# Side-chain replacements in an antibody Fv against a bacterial aldolase

The target is bacterial ketohydroxyglutarate aldolase, possibly a single domain of it.

Target sequence: MACVRKWIVTTAPDRPLSEIIGDLTAAGFMIDTILEELGIVTGEAGDDTAQRLREIPGVTDVSADYSVDIGPPDSPETW

Starting Fv, numbered sequentially along each chain: VH: QVQLQESGAEVMKPGASVKISCKATGYLFSNNQIEWMKQRPGGGLEYIGEIHAHVDFAYYNEKFKGKATFTADTSSNTAYMQLSSLTSEDSAVYYCARLGPRFDYWGQGTTLTVSS VL: DIELTQSPATLSVTPGDSVSLSCRASQSKEEQFHWYQQKSHEPPRLLIKYVDELESGIPSRFSGSGSGTDFTLSINSVETEDFGMYFCGQQIGLPLTFGGGTKLEIK

Here is the predicted structure of the unmutated complex.
């Protein structure tokens, strides 16, 4: 059984975000939103994949994403 | 609703180039990721590659490097794929798509016929 | 590249039959495995994501299962609207790859 959950990936400015995006995608991270100005990438992956994302150069943190349950209803997360 | 609208069918001569467009409507994505697929008659899907316009990233399947080139115009919310040096092997239906955990959007397909 | 091998190539059935379609992956990589349906003159449509999660709006007669390198799409009591092509696909890594397809046709 797949155990897929939402993650927030935080990146450092020492690598171009485009290269990190390529590495995240190649590792199996299914990207939802890129917040380019903050260096943050959100998406979905299983726990094993999320652990591997932490090993990617330029990734400083990979944390579970609880943002969809905060505050009042909002517009679709995709934009 | 999000919709992907591709440009119309094309008939081209060998050696020419063609540019297929994929316009997204509905609402804007903060991530303009678009995948491109090729499907020959009666065949399966081949992934050509993808473009992430907001971060200037494109990935090309090795099979299509030198054949396909992706661009995007974020002001018109439109992605483009150019196919160069056309041969009969390029005759296929081409799809743009936005795939992902919460995404299953496909263009209607663009039929390309390369005829000598 | 992860190769996906589908079998059978063609499956001829009568409406009401129950069927299973097979997809074998060249590598054992878990949850990023999906099934698509494609009807004539239409783009593909997602049926099952993450091996066994039914996509919203897809009838419950469709189900997915599998582990390791072997995955199955099952259709319980095929209806006439189910005839068409079925593809497995993987998003485990780049490039994305798809199986060659199984044609489900009326006997």
């Amino acid at each position: 059984m797949a155990c897929v959950r939402k993650w927030i990936v935080t990146t450092a400015p020492d690598r171009p975000l485009s290269e990190i995006i390529g590495d995240l995608t190649a590792a199996g991270f299914m990207i939802d939103t890129i917040l380019e100005e903050l260096g943050i990438v959100t998406g979905e992956a299983g726990d094993d994949t999320a652990q591997r994302l932490r090993e990617i150069p330029g990734v400083t943190d990979v944390s579970a994403d609880y943002s969809v349950d905060i505050g009042p209803p909002d517009s679709p997360e995709t934009w | 609703q999000v919709q992907l609208q591709e440009s119309g069918a094309e008939v081209m001569k060998p050696g020419a180039s063609v540019k297929i467009s994929c316009k997204a409507t509905g609402y804007l994505f903060s991530n303009n990721q678009i995948e491109w697929m090729k499907q020959r008659p009666g065949g399966g899907l081949e992934y050509i590659g993808e473009i992430h316009a907001h971060v200037d990233f494109a990935y090309y399947n090795e099979k299509f490097k030198g054949k396909a080139t992706f661009t995007a115009d974020t002001s018109s919310n439109t992605a483009y794929m150019q196919l160069s040096s056309l041969t009969s092997e390029d005759s296929a239906v081409y799809y743009c798509a936005r795939l992902g955990p919460r995404f299953d959007y496909w263009g209607q397909g663009t039929t390309l016929t390369v005829s000598s | 590249d992860i190769e996906l091998t589908q079998s059978p190539a063609t499956l001829s059935v009568t409406p009401g039959d129950s069927v299973s379609l097979s997809c074998r992956a060249s590598q054992s990589k878990e949850e990023q495995f999906h099934w698509y349906q494609q009807k004539s003159h239409e783009p593909p449509r997602l049926l099952i994501k993450y091996v066994d999660e039914l996509e919203s709006g897809i009838p419950s007669r469709f189900s997915g299962s599998g582990s390791g390198t072997d995955f199955t799409l099952s259709i319980n009591s095929v209806e006439t609207e189910d005839f068409g092509m079925y593809f497995c696909g993987q998003q485990i890594g780049l490039p994305l790859t798809f199986g060659g397809g199984t044609k489900l046709e009326i006997k």

All structures and effects described here come from computation, and none has been measured experimentally.

## 1. Heavy-chain F29M and P101Q

Replacing heavy-chain F29 with methionine and P101 with glutamine gives a predicted loss. In the parent, F29 in CDR-H1 has no persistent contact with the target, while P101 in CDR-H3 rests against target M30 and E44. The variant cannot be placed reliably on the target, so its contacts are unknown. Removing a rigid interface proline is a plausible cause, but the two replacements cannot be separated. The starting design remains the parent.

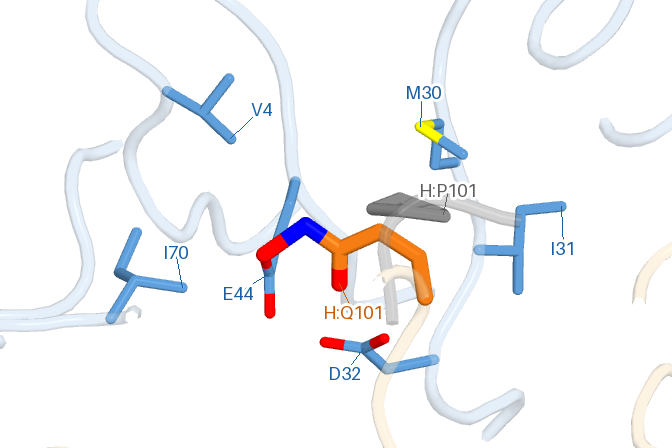
Heavy-chain P101Q near target M30, I31, D32 and E44, with the old side chain in gray, the new one in orange and target residues in blue. Each close-up shows one of several predicted models, with close polar atoms joined by dashes; the description keeps to bonds found in a majority of the models.

## 2. Light-chain Q32N

Light-chain Q32N, in CDR-L1, is predicted to strengthen binding. The glutamine forms a hydrogen bond to the backbone of target G28 and lies against target M30, and the asparagine does both as well. The contacts therefore do not explain the gain, although an amide that is one methylene shorter may make the same bond with less flexibility to give up. This variant becomes the parent.

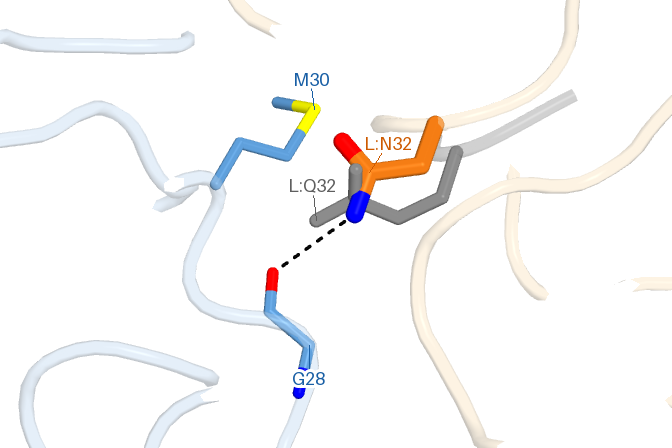
Light-chain Q32N beside target G28 and M30.

## 3. Heavy-chain F57I

With heavy-chain F57I, predicted affinity decreases sharply. The parent's phenylalanine, in CDR-H2, lies over G22 in a target helix, and the variant yields no dependable binding geometry. Glycine leaves a flat patch on a helix that an aromatic ring can cover closely. Isoleucine is also hydrophobic, but its branched shape probably fits this patch less well. F57 is retained.

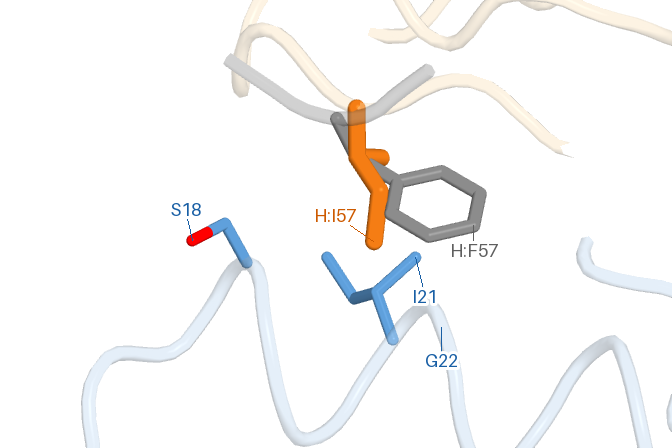
Heavy-chain F57I with target S18, I21 and G22.

## 4. Heavy-chain P101F

The heavy-chain P101F variant is a poorer predicted binder. In the parent, the proline nestles against four target strand residues, M30, I31, D32 and E44. With phenylalanine, the position of the Fv on the target becomes uncertain. Both this variant and variant 1 put a larger, more flexible residue here, which suggests that the site suits proline's compact ring or the backbone shape it imposes. The parent is unchanged.

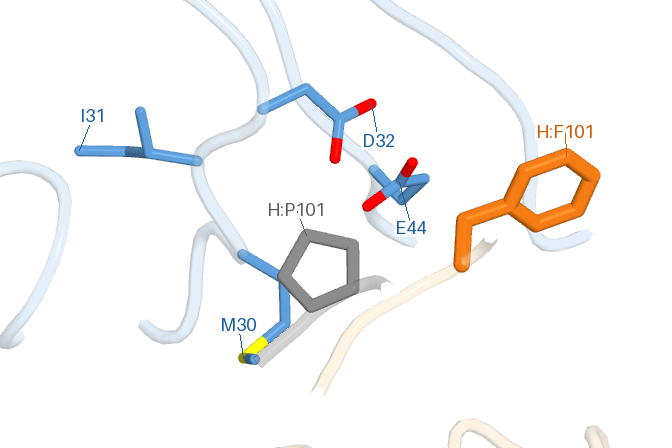
Heavy-chain P101F among target M30, I31, D32 and E44.

## 5. Light-chain G93I

Light-chain G93I, in CDR-L3, leaves predicted affinity essentially unchanged. The glycine only grazes target A26. The variant binds in a different modelled orientation, in which the isoleucine makes a similarly faint contact with target I34. The added hydrophobic side chain thus finds little surface to bury, and the change of orientation makes a local interpretation difficult. The replacement is not carried forward.

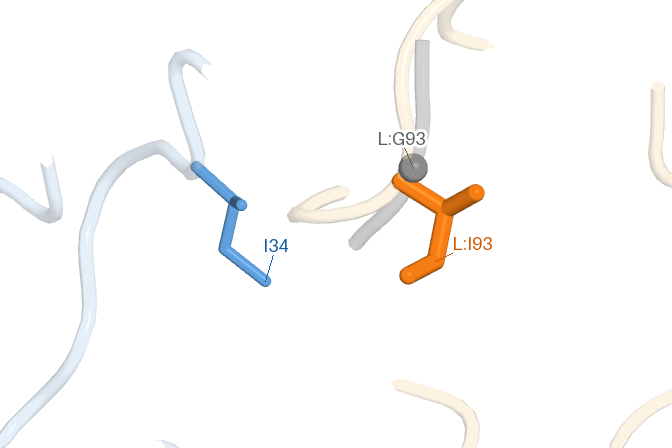
Light-chain G93I near target I34, with the parent superimposed on the variant's pose.

## 6. Heavy-chain H54N

Heavy-chain H54N produces a predicted gain. This CDR-H2 position makes only marginal contact with target E36, whether it holds histidine or asparagine, so no new interaction accounts for the result. Asparagine is often well suited to turns and may favor the bound shape of the loop that also carries heavy-chain V55 and F57, but this is conjecture. The variant is adopted as the parent.

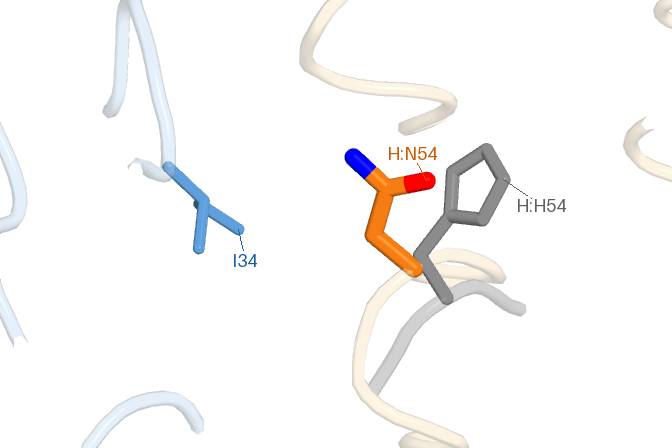
Heavy-chain H54N with target I34 nearby.

## 7. Light-chain I92Q

Predicted affinity increases with light-chain I92Q in CDR-L3. The parent's isoleucine skims target A26, A27 and G28. The glutamine forms hydrogen bonds to the backbone of target A27 and to target T49, and its own backbone pairs with that of target G28. Elsewhere, heavy-chain S30 gains contact with target T33, while heavy-chain V55 loses contact with target I21.

Where a target helix ends in a loop, as it does here, backbone groups are often left available for hydrogen bonding. An amide can use them and a hydrocarbon side chain cannot, which probably underlies the gain. Q92 is carried forward in the new parent.

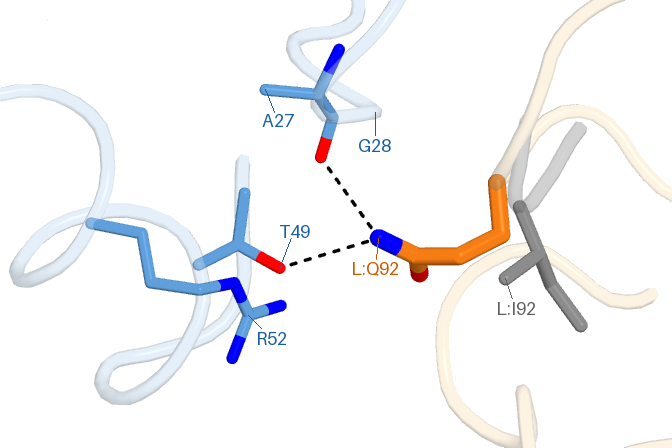
Light-chain I92Q with target A27, G28, T49 and R52.

## 8. Light-chain D52H

Light-chain D52H, in CDR-L2, is predicted to be about neutral. The aspartate lies just within reach of target M1, and the histidine makes fuller contact with it. At the same time, heavy-chain F57 loses contact with target I21, and heavy-chain R98 loses a hydrogen bond to the backbone of target I31. These changes may offset one another, and contact with a chain terminus may be worth little in any case. The parent keeps D52.

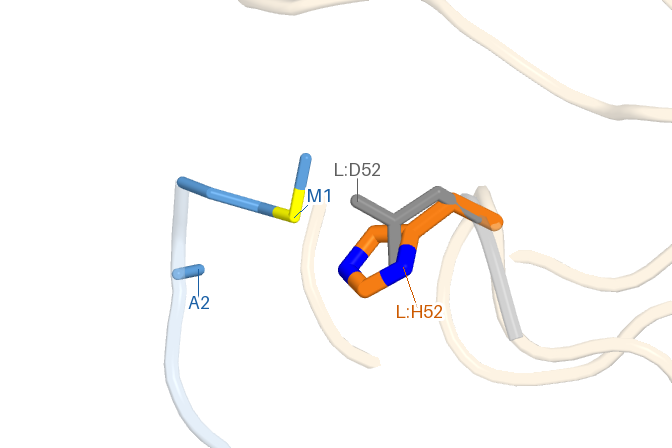
Light-chain D52H next to target M1 and A2.

## 9. Light-chain Y50K

A large predicted loss follows light-chain Y50K. The tyrosine, in CDR-L2, sits against target V4 and E44 and forms a hydrogen bond to E44. The lysine keeps the V4 contact and makes a salt bridge with E44. However, heavy-chain F57 loses target S18 and I21, and light-chain N32 loses its bond to the target G28 backbone.

Heavy-chain V55 picks up target S18 and I21, and light-chain E30 bonds to the backbone of target G46, but these additions evidently do not compensate. Charge pairing seems a poor substitute for a broad, rigid ring that may also help seat the rest of the Fv. The variant is discarded.

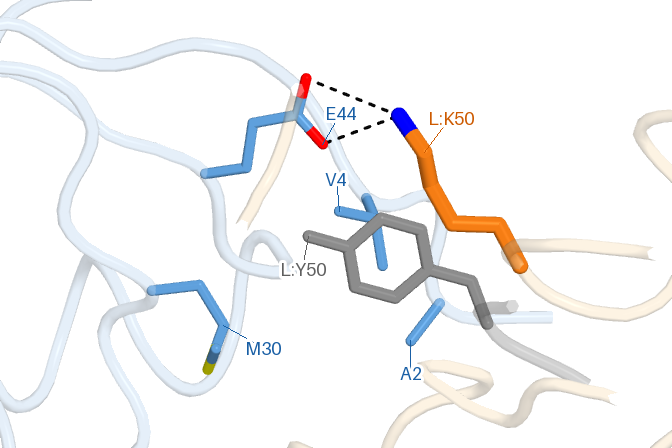
Light-chain Y50K with target A2, V4, M30 and E44.

## 10. Heavy-chain F57P

Heavy-chain F57P is predicted to weaken binding severely. In the current parent, the phenylalanine spans target S18, I21 and G22 along one face of the helix. No trustworthy complex is obtained with proline, which offers much less surface and may also distort CDR-H2. Together with F57I, this suggests that the helix needs a flat aromatic face and that nonpolar character alone is insufficient. The parent stands.

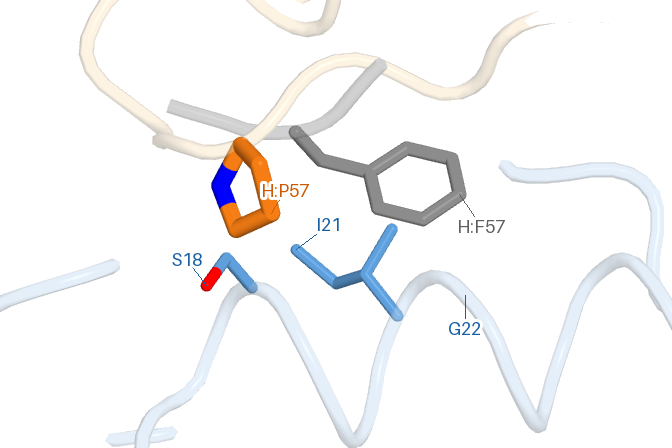
Heavy-chain F57P alongside target S18, I21 and G22.

## 11. Light-chain Y50G

The light-chain Y50G variant is a much poorer predicted binder. Removing the side chain eliminates the packing against target V4 and E44 and the hydrogen bond to E44, leaving only a glancing contact with target A2. Heavy-chain F57 also loses target S18, and light-chain Q92 loses its bond to the target A27 backbone.

Two like-charge pairs appear, heavy-chain R102 with target K6 and light-chain E31 with target D48. As with lysine, the effects reach well beyond the replaced residue, consistent with the tyrosine holding the interface in register. Y50 is retained.

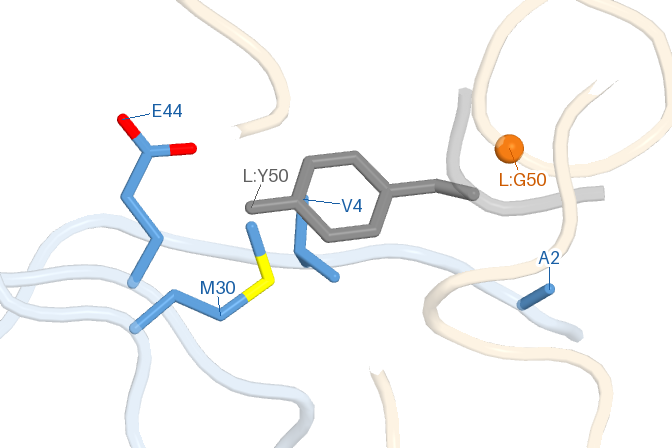
Light-chain Y50G near target A2, V4, M30 and E44.

## 12. Light-chain E31L and Y50P

Together, light-chain E31L and Y50P are expected to hurt binding greatly. In the parent, E31 in CDR-L1 contacts target V4 and forms a hydrogen bond to target T49, while Y50 engages target V4 and E44. Neither new residue holds a lasting contact, and the Fv shifts on the target.

Heavy-chain V55 takes over target S18 and I21 from F57, and heavy-chain R102 loses its salt bridge with target D32. Given the single replacements at Y50, removing the tyrosine could be enough to explain the loss, so the effect of E31L remains unknown. Neither replacement is kept.

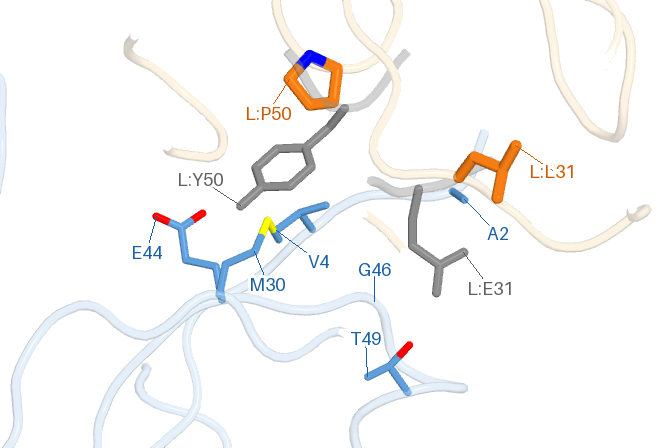
Light-chain Y50P and E31L with target A2, V4, M30, E44, G46 and T49.

## 13. Heavy-chain S30Q and N31Q

Combining heavy-chain S30Q and N31Q in CDR-H1 gives a large predicted loss. S30 lies against target T33 and forms a hydrogen bond to it, and N31 rests on target I34. After replacement, Q30 has no stable contact, and Q31 only brushes target I31, D32 and I34. The loop appears to approach this target strand closely enough that short side chains fit better than long ones, though the share of each replacement is unresolved. The parent is unchanged.

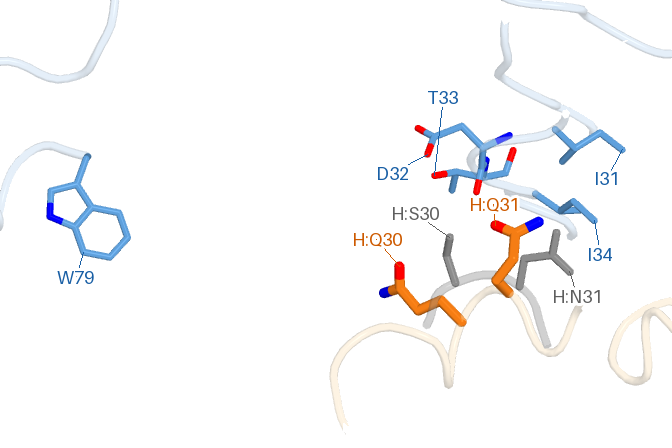
Heavy-chain N31Q and S30Q beside target I31, D32, T33 and I34.

## 14. Heavy-chain F29Y and D104H

The pair of heavy-chain replacements F29Y and D104H is expected to help binding. Neither parent residue makes a sustained contact with the target. Y29 in CDR-H1 just reaches target T33, and H104 in CDR-H3 remains out of contact, so the interface offers little explanation. An effect on loop shape is possible, as is a benefit from removing a negative charge when the target surface is acidic. Neither replacement can be credited alone, and both pass into the new parent.

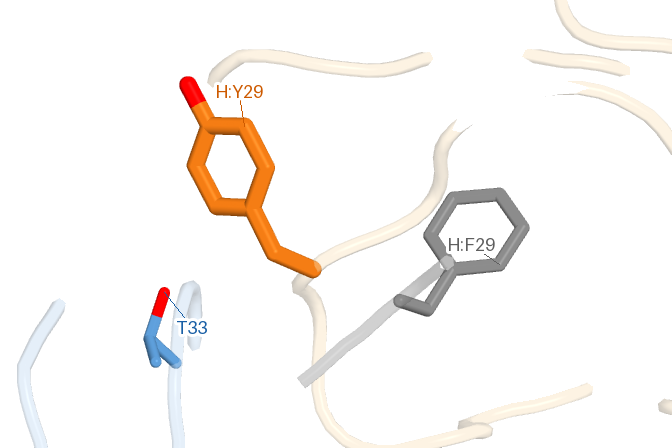
Heavy-chain F29Y near target T33.

## 15. Light-chain N32W

Predicted affinity decreases steeply with light-chain N32W. Like the asparagine, the tryptophan bonds to the backbone of target G28 and contacts target M30, and it also reaches target V4 and E44. The Fv shifts, however. Heavy-chain R98 loses its hydrogen bonds to the backbone of target I31 and D32, and heavy-chain R102 exchanges its salt bridge with target D32 for one with E44.

The bulky ring appears to gain local contact at the cost of dislodging CDR-H3 from the target strand. Across the three residues tested here, the smaller the side chain, the better the prediction. N32 stays.

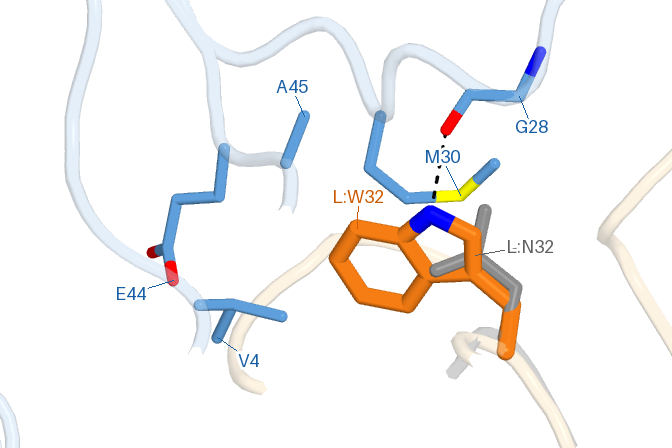
Light-chain N32W with target V4, G28, M30, E44 and A45.

## 16. Heavy-chain D56G

Heavy-chain D56G makes no appreciable difference to predicted binding. Aspartate and glycine both sit at the fringe of the interface, in slight contact with target S18. Although this CDR-H2 position lies between heavy-chain V55 and F57, which both engage the target helix, its side chain seems to contribute little. The parent keeps D56.

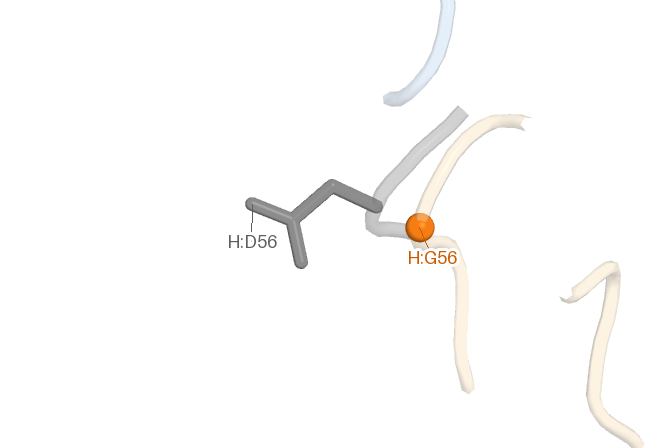
Heavy-chain D56G, with no target residue close enough to be drawn.

## 17. Light-chain Y50L and Q91V

Light-chain Y50L with Q91V is predicted to weaken binding substantially. In the parent, Y50 contacts target V4 and M30 and forms a hydrogen bond to target E44, while Q91 in CDR-L3 also lies against M30. The variant has no well-defined placement on the target. Leucine is hydrophobic but lacks both the ring and the hydroxyl, so the result agrees with the other losses at Y50. The contribution of Q91V is not isolated, and neither replacement is carried forward.

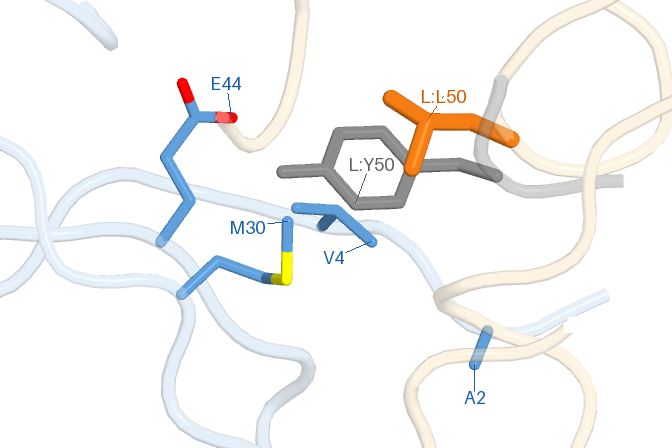
Light-chain Y50L with target A2, V4, M30 and E44.

## Best design and target preferences

The best design is variant 14, which carries heavy-chain F29Y, H54N and D104H and light-chain Q32N and I92Q. It is a far better predicted binder than the starting design, and its interface is modelled with confidence.

Final sequence: VH: QVQLQESGAEVMKPGASVKISCKATGYLYSNNQIEWMKQRPGGGLEYIGEIHANVDFAYYNEKFKGKATFTADTSSNTAYMQLSSLTSEDSAVYYCARLGPRFHYWGQGTTLTVSS VL: DIELTQSPATLSVTPGDSVSLSCRASQSKEENFHWYQQKSHEPPRLLIKYVDELESGIPSRFSGSGSGTDFTLSINSVETEDFGMYFCGQQQGLPLTFGGGTKLEIK

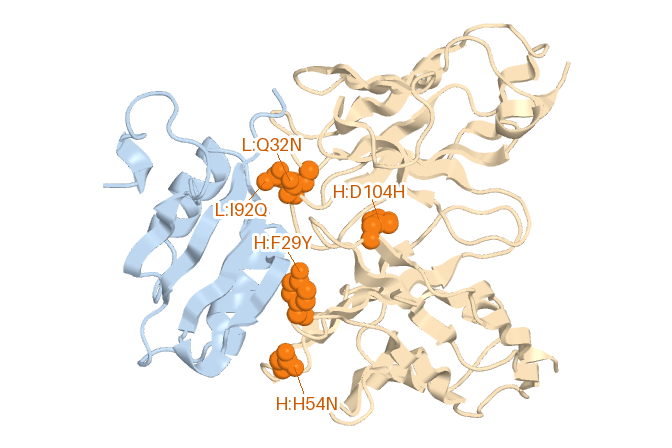
The final complex, with the target in pale blue, the Fv in pale orange and the side chains that differ from the start as orange spheres.

The predictions favor two aromatic anchors. Heavy-chain F57 covers the target helix at S18, I21 and G22, supported by heavy-chain H52 and V55. Light-chain Y50 lies against target V4 and M30 and forms a hydrogen bond to target E44. Every variant that replaces either ring shows a large predicted loss.

Along the target strand from M30 to I34, the predictions favor a compact proline at heavy-chain 101 and short polar residues at heavy-chain 30 and 31, although those two were tested only together. Heavy-chain R98 bonds to the strand's backbone, and heavy-chain R102 pairs with target D32. Neither arginine was replaced, so their importance is inferred from their contacts.

Around target G28, amides are favored: a short asparagine at light-chain 32, and a glutamine at light-chain 92 that also reaches target T49. Away from the main contacts, the predictions favor heavy-chain N54 and the heavy-chain Y29 and H104 pair for unclear reasons, and are indifferent to the replacements tested at heavy-chain 56 and light-chain 52 and 93.

The changes to avoid are removing either aromatic anchor, enlarging heavy-chain 101 or light-chain 32, and lengthening heavy-chain 30 and 31 together. A new salt bridge or a larger local contact is not favored when it comes at the expense of contacts elsewhere in the interface.